The target is a bacterial protein containing a phage metallopeptidase domain, and the binder is a nanobody. The site where it starts out spans an acidic strand and loop, an exposed tyrosine and the edge of a neighbouring helix.

Target sequence: MPDIVIDVLRPGRGHRHVVRKRDVEAFIELIPDWAELSRGLSAVILDEGGDCDGYYAAGRVIAICAFERDLVVDRDAEYVRAHAGIFERLGVETEPHAEGALVHFTRGTARAFLLLHVFLHELGHHVDRMTTRSRHDCARGEPFAEAFAFELEERVRAAYFRKIGLD

Starting nanobody: EVQLVESGGGLVQAGGSLRLSCAASGRIPSNSIIGWFRQAPGKERTFVARIRWSSGSTYYADSVKGRFTISRDNAKNTVYLQMNSLKPEDTAIYYCAATQPIGGKSSETYWGQGTQVTVSS

Folding the sequences together gives this model.
Amino acid sequence: MPDIVIDVLRPGRGHRHVVRKRDVEAFIELIPDWAELSRGLSAVILDEGGDCDGYYAAGRVIAICAFERDLVVDRDAEYVRAHAGIFERLGVETEPHAEGALVHFTRGTARAFLLLHVFLHELGHHVDRMTTRSRHDCARGEPFAEAFAFELEERVRAAYFRKIGLD
Amino acid sequence: EVQLVESGGGLVQAGGSLRLSCAASGRIPSNSIIGWFRQAPGKERTFVARIRWSSGSTYYADSVKGRFTISRDNAKNTVYLQMNSLKPEDTAIYYCAATQPIGGKSSETYWGQGTQVTVSS
């Protein structure tokens, strides 16, 4: 019910925003129980690019980062194995090398990945923060956030593709 | 692993200024996000401002834009919050926190002990 604050920051050198404010607005309408899951969230920011695709900051901010301008990222073997399923579901091509793979996105598949996985992962950290009695932010850690992301992606993916109307 | 110590809080009249410091032990990793947060009596801890250690890029809550400035001193491993034009509603315990953002990996947020800021009318 209250509109979430969504702020767009400069993307930084060598990066561009593939997720726009309106993409976030449309995506959250697809999330079941968004009002409850986002309770206490201070903002979503579209942040400059750098070391990661997104993060959940102390103070309850979800950040989705600007993406590499050429849309190709280098990821280690563990990351590629852990995300092979969603890469396949989105049609993202991987090019193996000795230490991992080059992951070849389009603007559309990068946007889908950032929303259907990265945003949901950080939302999982927020849900962890708000439902855990621990003094630590995100006490259940990465396994919880990853499981949350994959479970919610399955519930939302078909509606996402229908919503964007061209895929 | 980063330990944070806040200082600079106190009692000040409305319209006044204070500068908070957050000194970090050890080297701050380049991908760190350092922020200030505050907790008013009976309220949840809320976001005030943050700075990305690598780029110096800043972001502020609407309630403090134009009045507060976050900055860093790399040589001293310290982050500052310059608070100007203080209002009674700025009264809170102010916390410094450090987060290492890792895509697909959680990092723990390290909190300082907090420093009280009281703004009297």

Numbering runs sequentially along each chain and follows no antibody scheme. All structures and outcomes here are computed: each verdict comes from a prediction of the interface, with no experimental measurement. Substitutions are always in the nanobody, and each variant is compared with the working design, the best so far.

## Variant 1: position 57

Ser57→Thr in CDR2 leaves predicted binding essentially unchanged. Threonine keeps the hydroxyl, and with it the hydrogen bond to target Glu48, and adds one to target Arg10. That brings no net benefit, so serine stays.

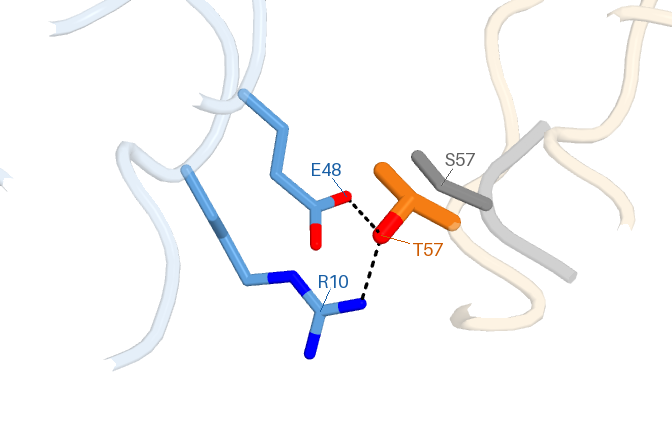
Ser57→Thr near target Arg10 and Glu48, with the old side chain gray, the new one orange and target residues blue. Only one of the repeated predictions is pictured each time, with dashes for its possible hydrogen bonds; some don't hold up in repeat predictions, and the text doesn't count them.

## Variant 2: position 59

With Tyr59→Phe, also in CDR2, predicted binding is much weaker. The tyrosine lies against target Asp7, Leu9 and Ile45 and hydrogen-bonds to Asp7. With phenylalanine, the nanobody cannot be placed reliably. Only the hydroxyl is missing, which suggests that it helps anchor the ring.

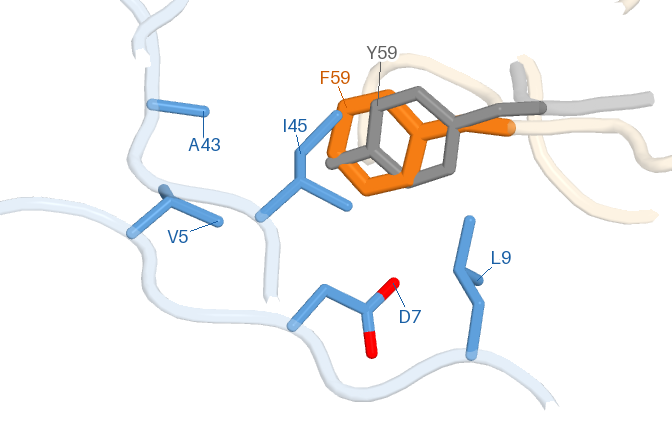
Tyr59→Phe with target Val5, Asp7, Leu9, Ala43 and Ile45.

## Variant 3: position 102

Ile102→Leu in CDR3 makes no real difference to predicted binding. Isoleucine only grazes target Cys52 and Gly54, and leucine finds no consistent partner, so little seems to be at stake. Isoleucine is retained.

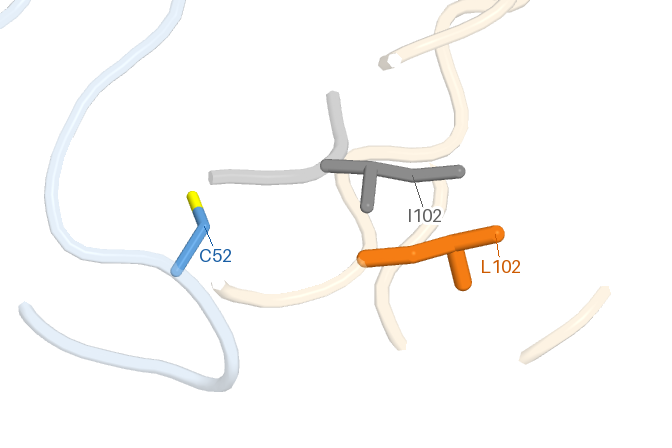
Ile102→Leu beside target Cys52.

## Variant 4: positions 101 and 104

Predicted binding is stronger with Pro101→Phe + Gly104→Trp, both in CDR3, and the pair enters the working design. The nanobody settles into a different position. Phe101 keeps proline's contacts with target Cys52 and Tyr55 and adds Asp51. Where glycine only brushed target Glu142, Trp104 lies against target Gly50, Asp51, Cys52, Arg75 and Tyr79, and its backbone hydrogen-bonds to that of target Asp53.

Binder Arg52 also gains a salt bridge to target Asp51. The large indole plausibly covers surface that glycine could not, but this variant cannot divide the credit between the substitutions.

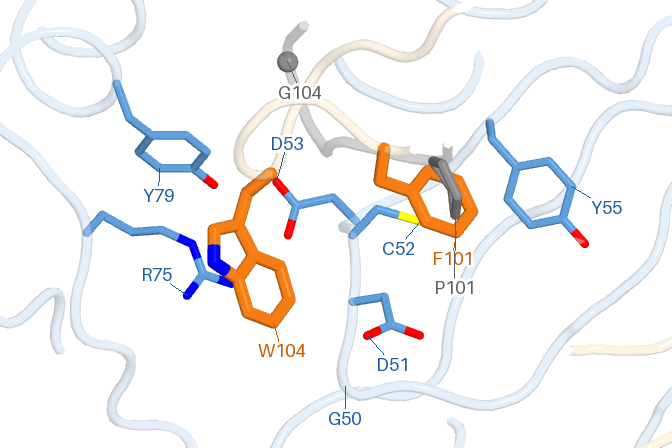
Pro101→Phe + Gly104→Trp, with the old binder laid onto the new pose, among target Gly50 to Asp53, Tyr55, Arg75 and Tyr79.

## Variant 5: position 101

After Phe101→Leu, predicted binding is about the same. Leucine keeps target Tyr55 but gives up Asp51 and Cys52, while binder Trp104 picks up target Glu78, Ala82 and His83. An aromatic ring appears dispensable at 101, though Phe101 stays in the working design.

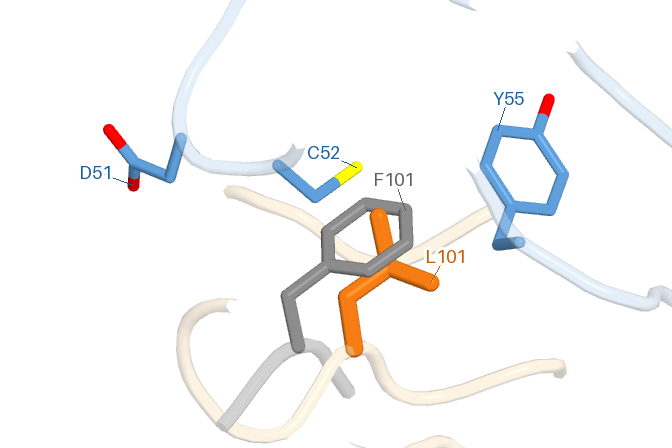
Phe101→Leu with target Asp51, Cys52 and Tyr55.

## Variant 6: position 52

Arg52→Ser in CDR2 makes predicted binding far weaker. Arginine forms salt bridges with target Asp47, Glu48 and Asp51 and hydrogen-bonds to the Glu48 backbone, whereas serine hardly reaches Glu48. Binder Trp104 also loses its backbone bond to target Asp53. This acidic cluster seems to need a long, positively charged partner.

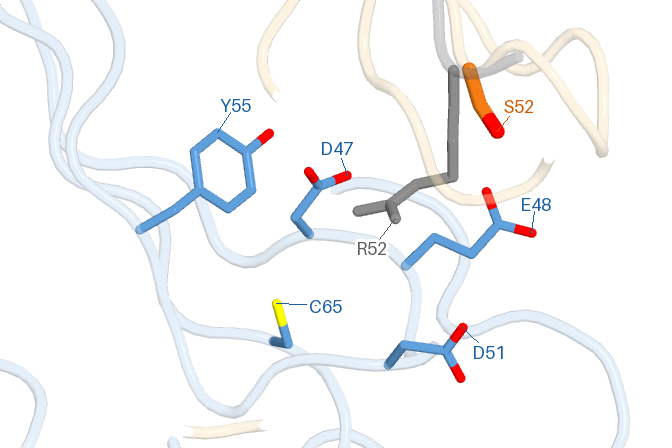
Arg52→Ser with target Asp47, Glu48, Asp51, Tyr55 and Cys65.

## Variant 7: position 31

Predicted binding holds steady with Asn31→Ser in CDR1. Both small polar side chains rest against target Asp51, so the amide apparently offers nothing special. The substitution is not kept.

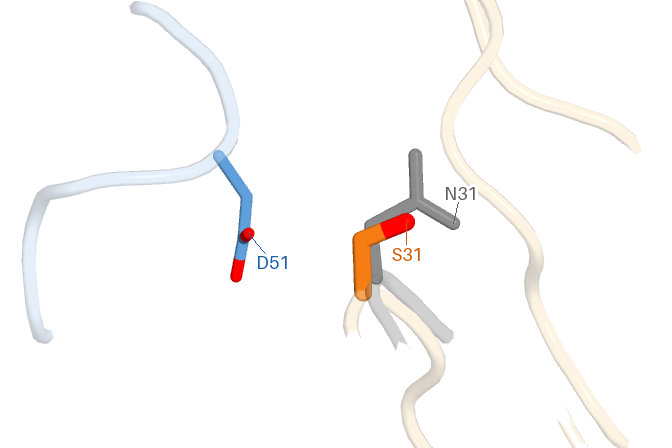
Asn31→Ser beside target Asp51.

## Variant 8: position 101

Phe101→Ile gives comparable predicted binding and is not adopted. Isoleucine touches target Cys52 and Tyr55 but not Asp51. Binder Arg52 loses its salt bridges to target Glu48 and Asp51, while binder Trp104 gains target Glu78 and Ala82, and these changes may cancel.

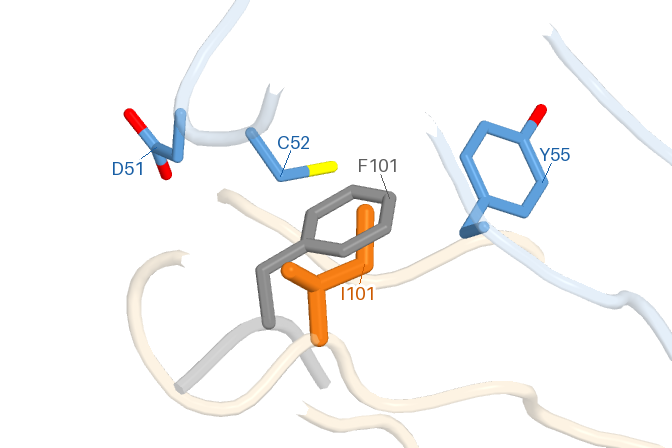
Phe101→Ile with target Asp51, Cys52 and Tyr55.

## Variant 9: positions 52 and 101

Under Arg52→Ser + Phe101→Pro, predicted binding is far weaker. No dependable arrangement emerges to replace the arginine's salt bridges or the ring's contacts with target Asp51, Cys52 and Tyr55. Ser52 was very costly alone, so this says little about restoring proline, except that it offers no rescue.

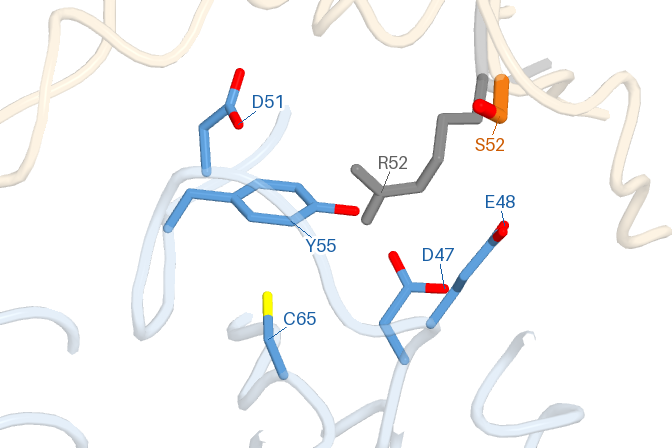
Arg52→Ser with target Asp47, Glu48, Asp51, Tyr55 and Cys65.

## Variant 10: position 54

Ser54→Thr in CDR2 has no appreciable effect on predicted binding. Neither residue holds a stable contact with the target here, so the extra methyl group presumably has nothing to engage. Serine remains.

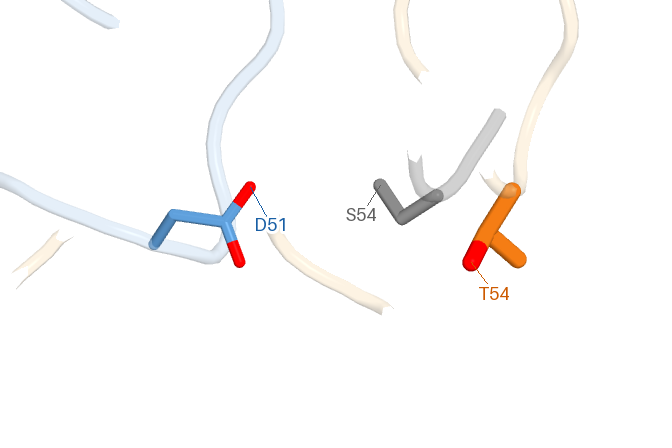
Ser54→Thr with target Asp51.

## Variant 11: position 105

Lys105→Leu in CDR3 yields stronger predicted binding and is carried forward. Lysine touches target His83 and forms a salt bridge with Glu146. Leucine instead sits against target Val118 and His121, on a helix, and its backbone hydrogen-bonds to His121. Burying a nonpolar side chain probably pays better here than an ion pair that competes with water.

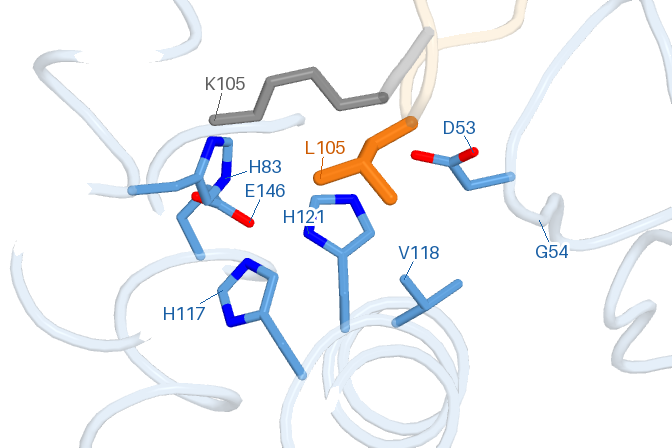
Lys105→Leu among target Asp53, Gly54, His83, His117, Val118, His121 and Glu146.

## Variant 12: position 101

With Phe101→Val, predicted binding is stronger, and valine joins the working design. It keeps only target Tyr55, dropping Asp51 and Cys52, and binder Arg52 loses its bridge to Asp51. In exchange, binder Arg50 hydrogen-bonds to target Tyr55, binder Thr99 meets the same ring, and binder Ser57 bonds to target Glu48.

A smaller residue may let its neighbours close in. Leucine and isoleucine gave no gain, but they were tried before Leu105 arrived, so size may not be the whole explanation.

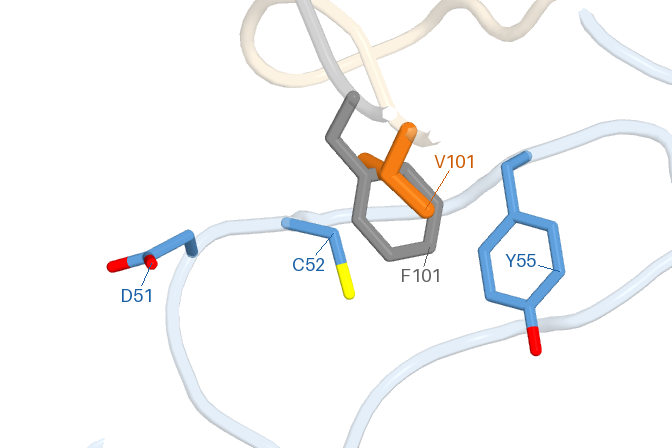
Phe101→Val with target Asp51, Cys52 and Tyr55.

## Variant 13: position 106

Predicted binding becomes much weaker with Ser106→Arg in CDR3. Like serine, arginine touches target Glu142, but it forms no salt bridge despite the opposite charge. Binder Arg52 and Ser57 lose their side-chain bonds to target Glu48. The added bulk may unseat the nanobody, though the contacts do not fully explain so large a drop.

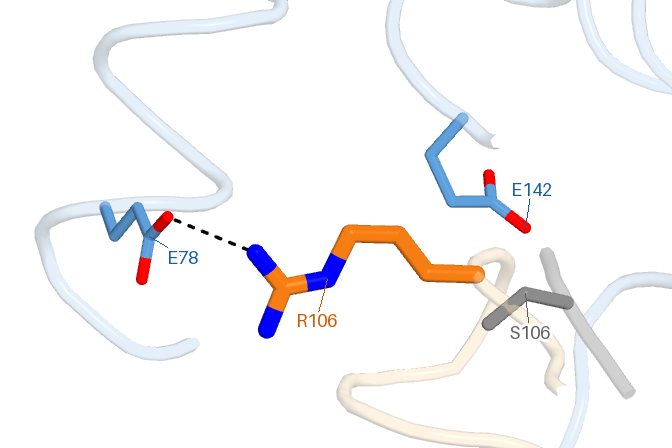
Ser106→Arg with target Glu78 and Glu142.

## Variant 14: positions 59 and 99

Tyr59→Trp + Thr99→Trp, in CDR2 and CDR3, leaves predicted binding far weaker. Trp59 still hydrogen-bonds to target Asp7 and touches Leu9 and Ile45, now reaching Ala43 and Val61 too. Trp99 contacts target Ala57 and Ala58 but loses threonine's contact with Tyr55 and its bond to the Ala58 backbone.

The nanobody is displaced, and binder Arg50 lets go of target Tyr55. Crowding is a reasonable guess, but neither tryptophan can be singled out.

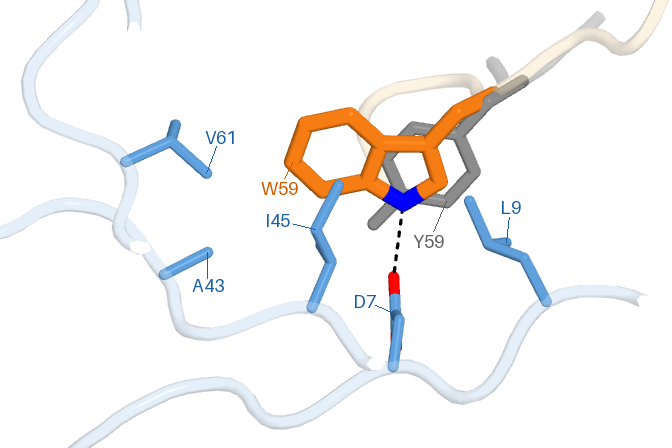
Tyr59→Trp with target Asp7, Leu9, Ala43, Ile45 and Val61.

## Variant 15: position 105

Leu105→Tyr results in weaker predicted binding. Tyrosine keeps target Val118 and His121, spreads to Gly54 and Tyr79, and hydrogen-bonds to His83, His117 and Glu146. However, the backbone bond to His121 goes, as do the links from binder Arg50 to target Tyr55 and from binder Ser57 to target Glu48. Fitting the ring and burying its hydroxyl may cost more than the new contacts return, so leucine stays.

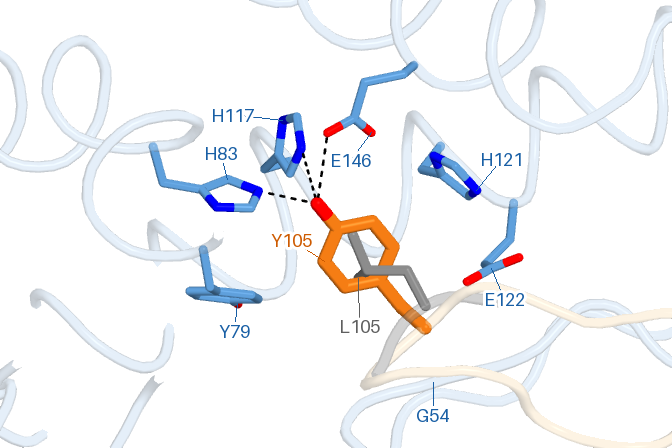
Leu105→Tyr among target Gly54, Tyr79, His83, His117, His121, Glu122 and Glu146.

## Variant 16: position 109

Thr109→Phe in CDR3 makes predicted binding stronger and is retained. Threonine touches only target Ala58, whereas phenylalanine meets target Tyr56 and His125, whose rings are natural partners for its own. The framework engages further too, with binder Phe47 against target Val61 and the backbone of binder Arg45 bonded to target Arg60. These gains seem to outweigh lost side-chain bonds to target Glu48.

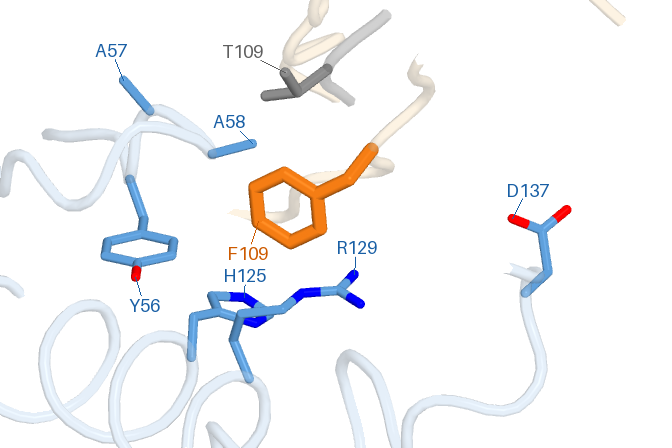
Thr109→Phe among target Tyr56, Ala57, Ala58, His125, Arg129 and Asp137.

## Variant 17: position 109

For Phe109→Glu, predicted binding is weaker. Glutamate leaves target Tyr56 and His125, touches Ala58 and forms a salt bridge with Arg129. The ion pair apparently cannot replace the aromatic packing, and phenylalanine stays.

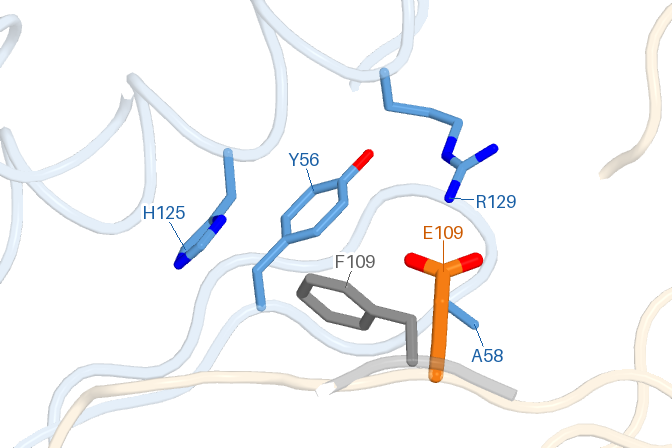
Phe109→Glu with target Tyr56, Ala58, His125 and Arg129.

## What the target favors

The best design comes from variant 16 and carries Pro101→Val + Gly104→Trp + Lys105→Leu + Thr109→Phe. Its predicted binding is far stronger than that of the start, and its interface is modelled with confidence.

Final nanobody: EVQLVESGGGLVQAGGSLRLSCAASGRIPSNSIIGWFRQAPGKERTFVARIRWSSGSTYYADSVKGRFTISRDNAKNTVYLQMNSLKPEDTAIYYCAATQVIGWLSSEFYWGQGTQVTVSS

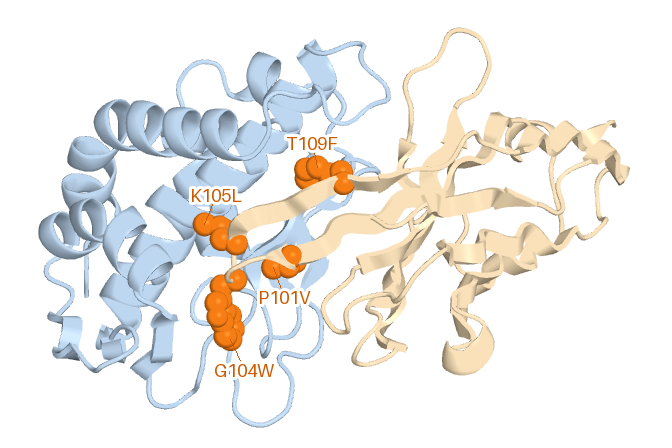
The whole final complex, with the target pale blue, the binder pale orange and the side chains that differ from the start as orange spheres.

In CDR2, the predictions favor keeping the polar anchors: Arg52 at the target's Asp47, Glu48 and Asp51, and Tyr59 with its hydroxyl on target Asp7. Binder Arg50, never varied, also pairs with target Asp47.

In CDR3, they favor nonpolar side chains of well-matched size: a small valine at 101 by target Cys52 and Tyr55, leucine at 105 against target Val118 and His121, and phenylalanine at 109 against target Tyr56 and His125. Trp104, though never tested alone, links the target's Gly50 to Asp53 loop with Arg75 and Tyr79. Binder positions 31, 54, 57 and 102 tolerate the conservative substitutions tried.

The predictions argue against removing the charge at 52 or the hydroxyl at 59, and against arginine at 106, tyrosine at 105 or tryptophans together at 59 and 99. At 105 and 109, nonpolar packing is preferred to a salt bridge, and more contacts do not by themselves mean stronger predicted binding.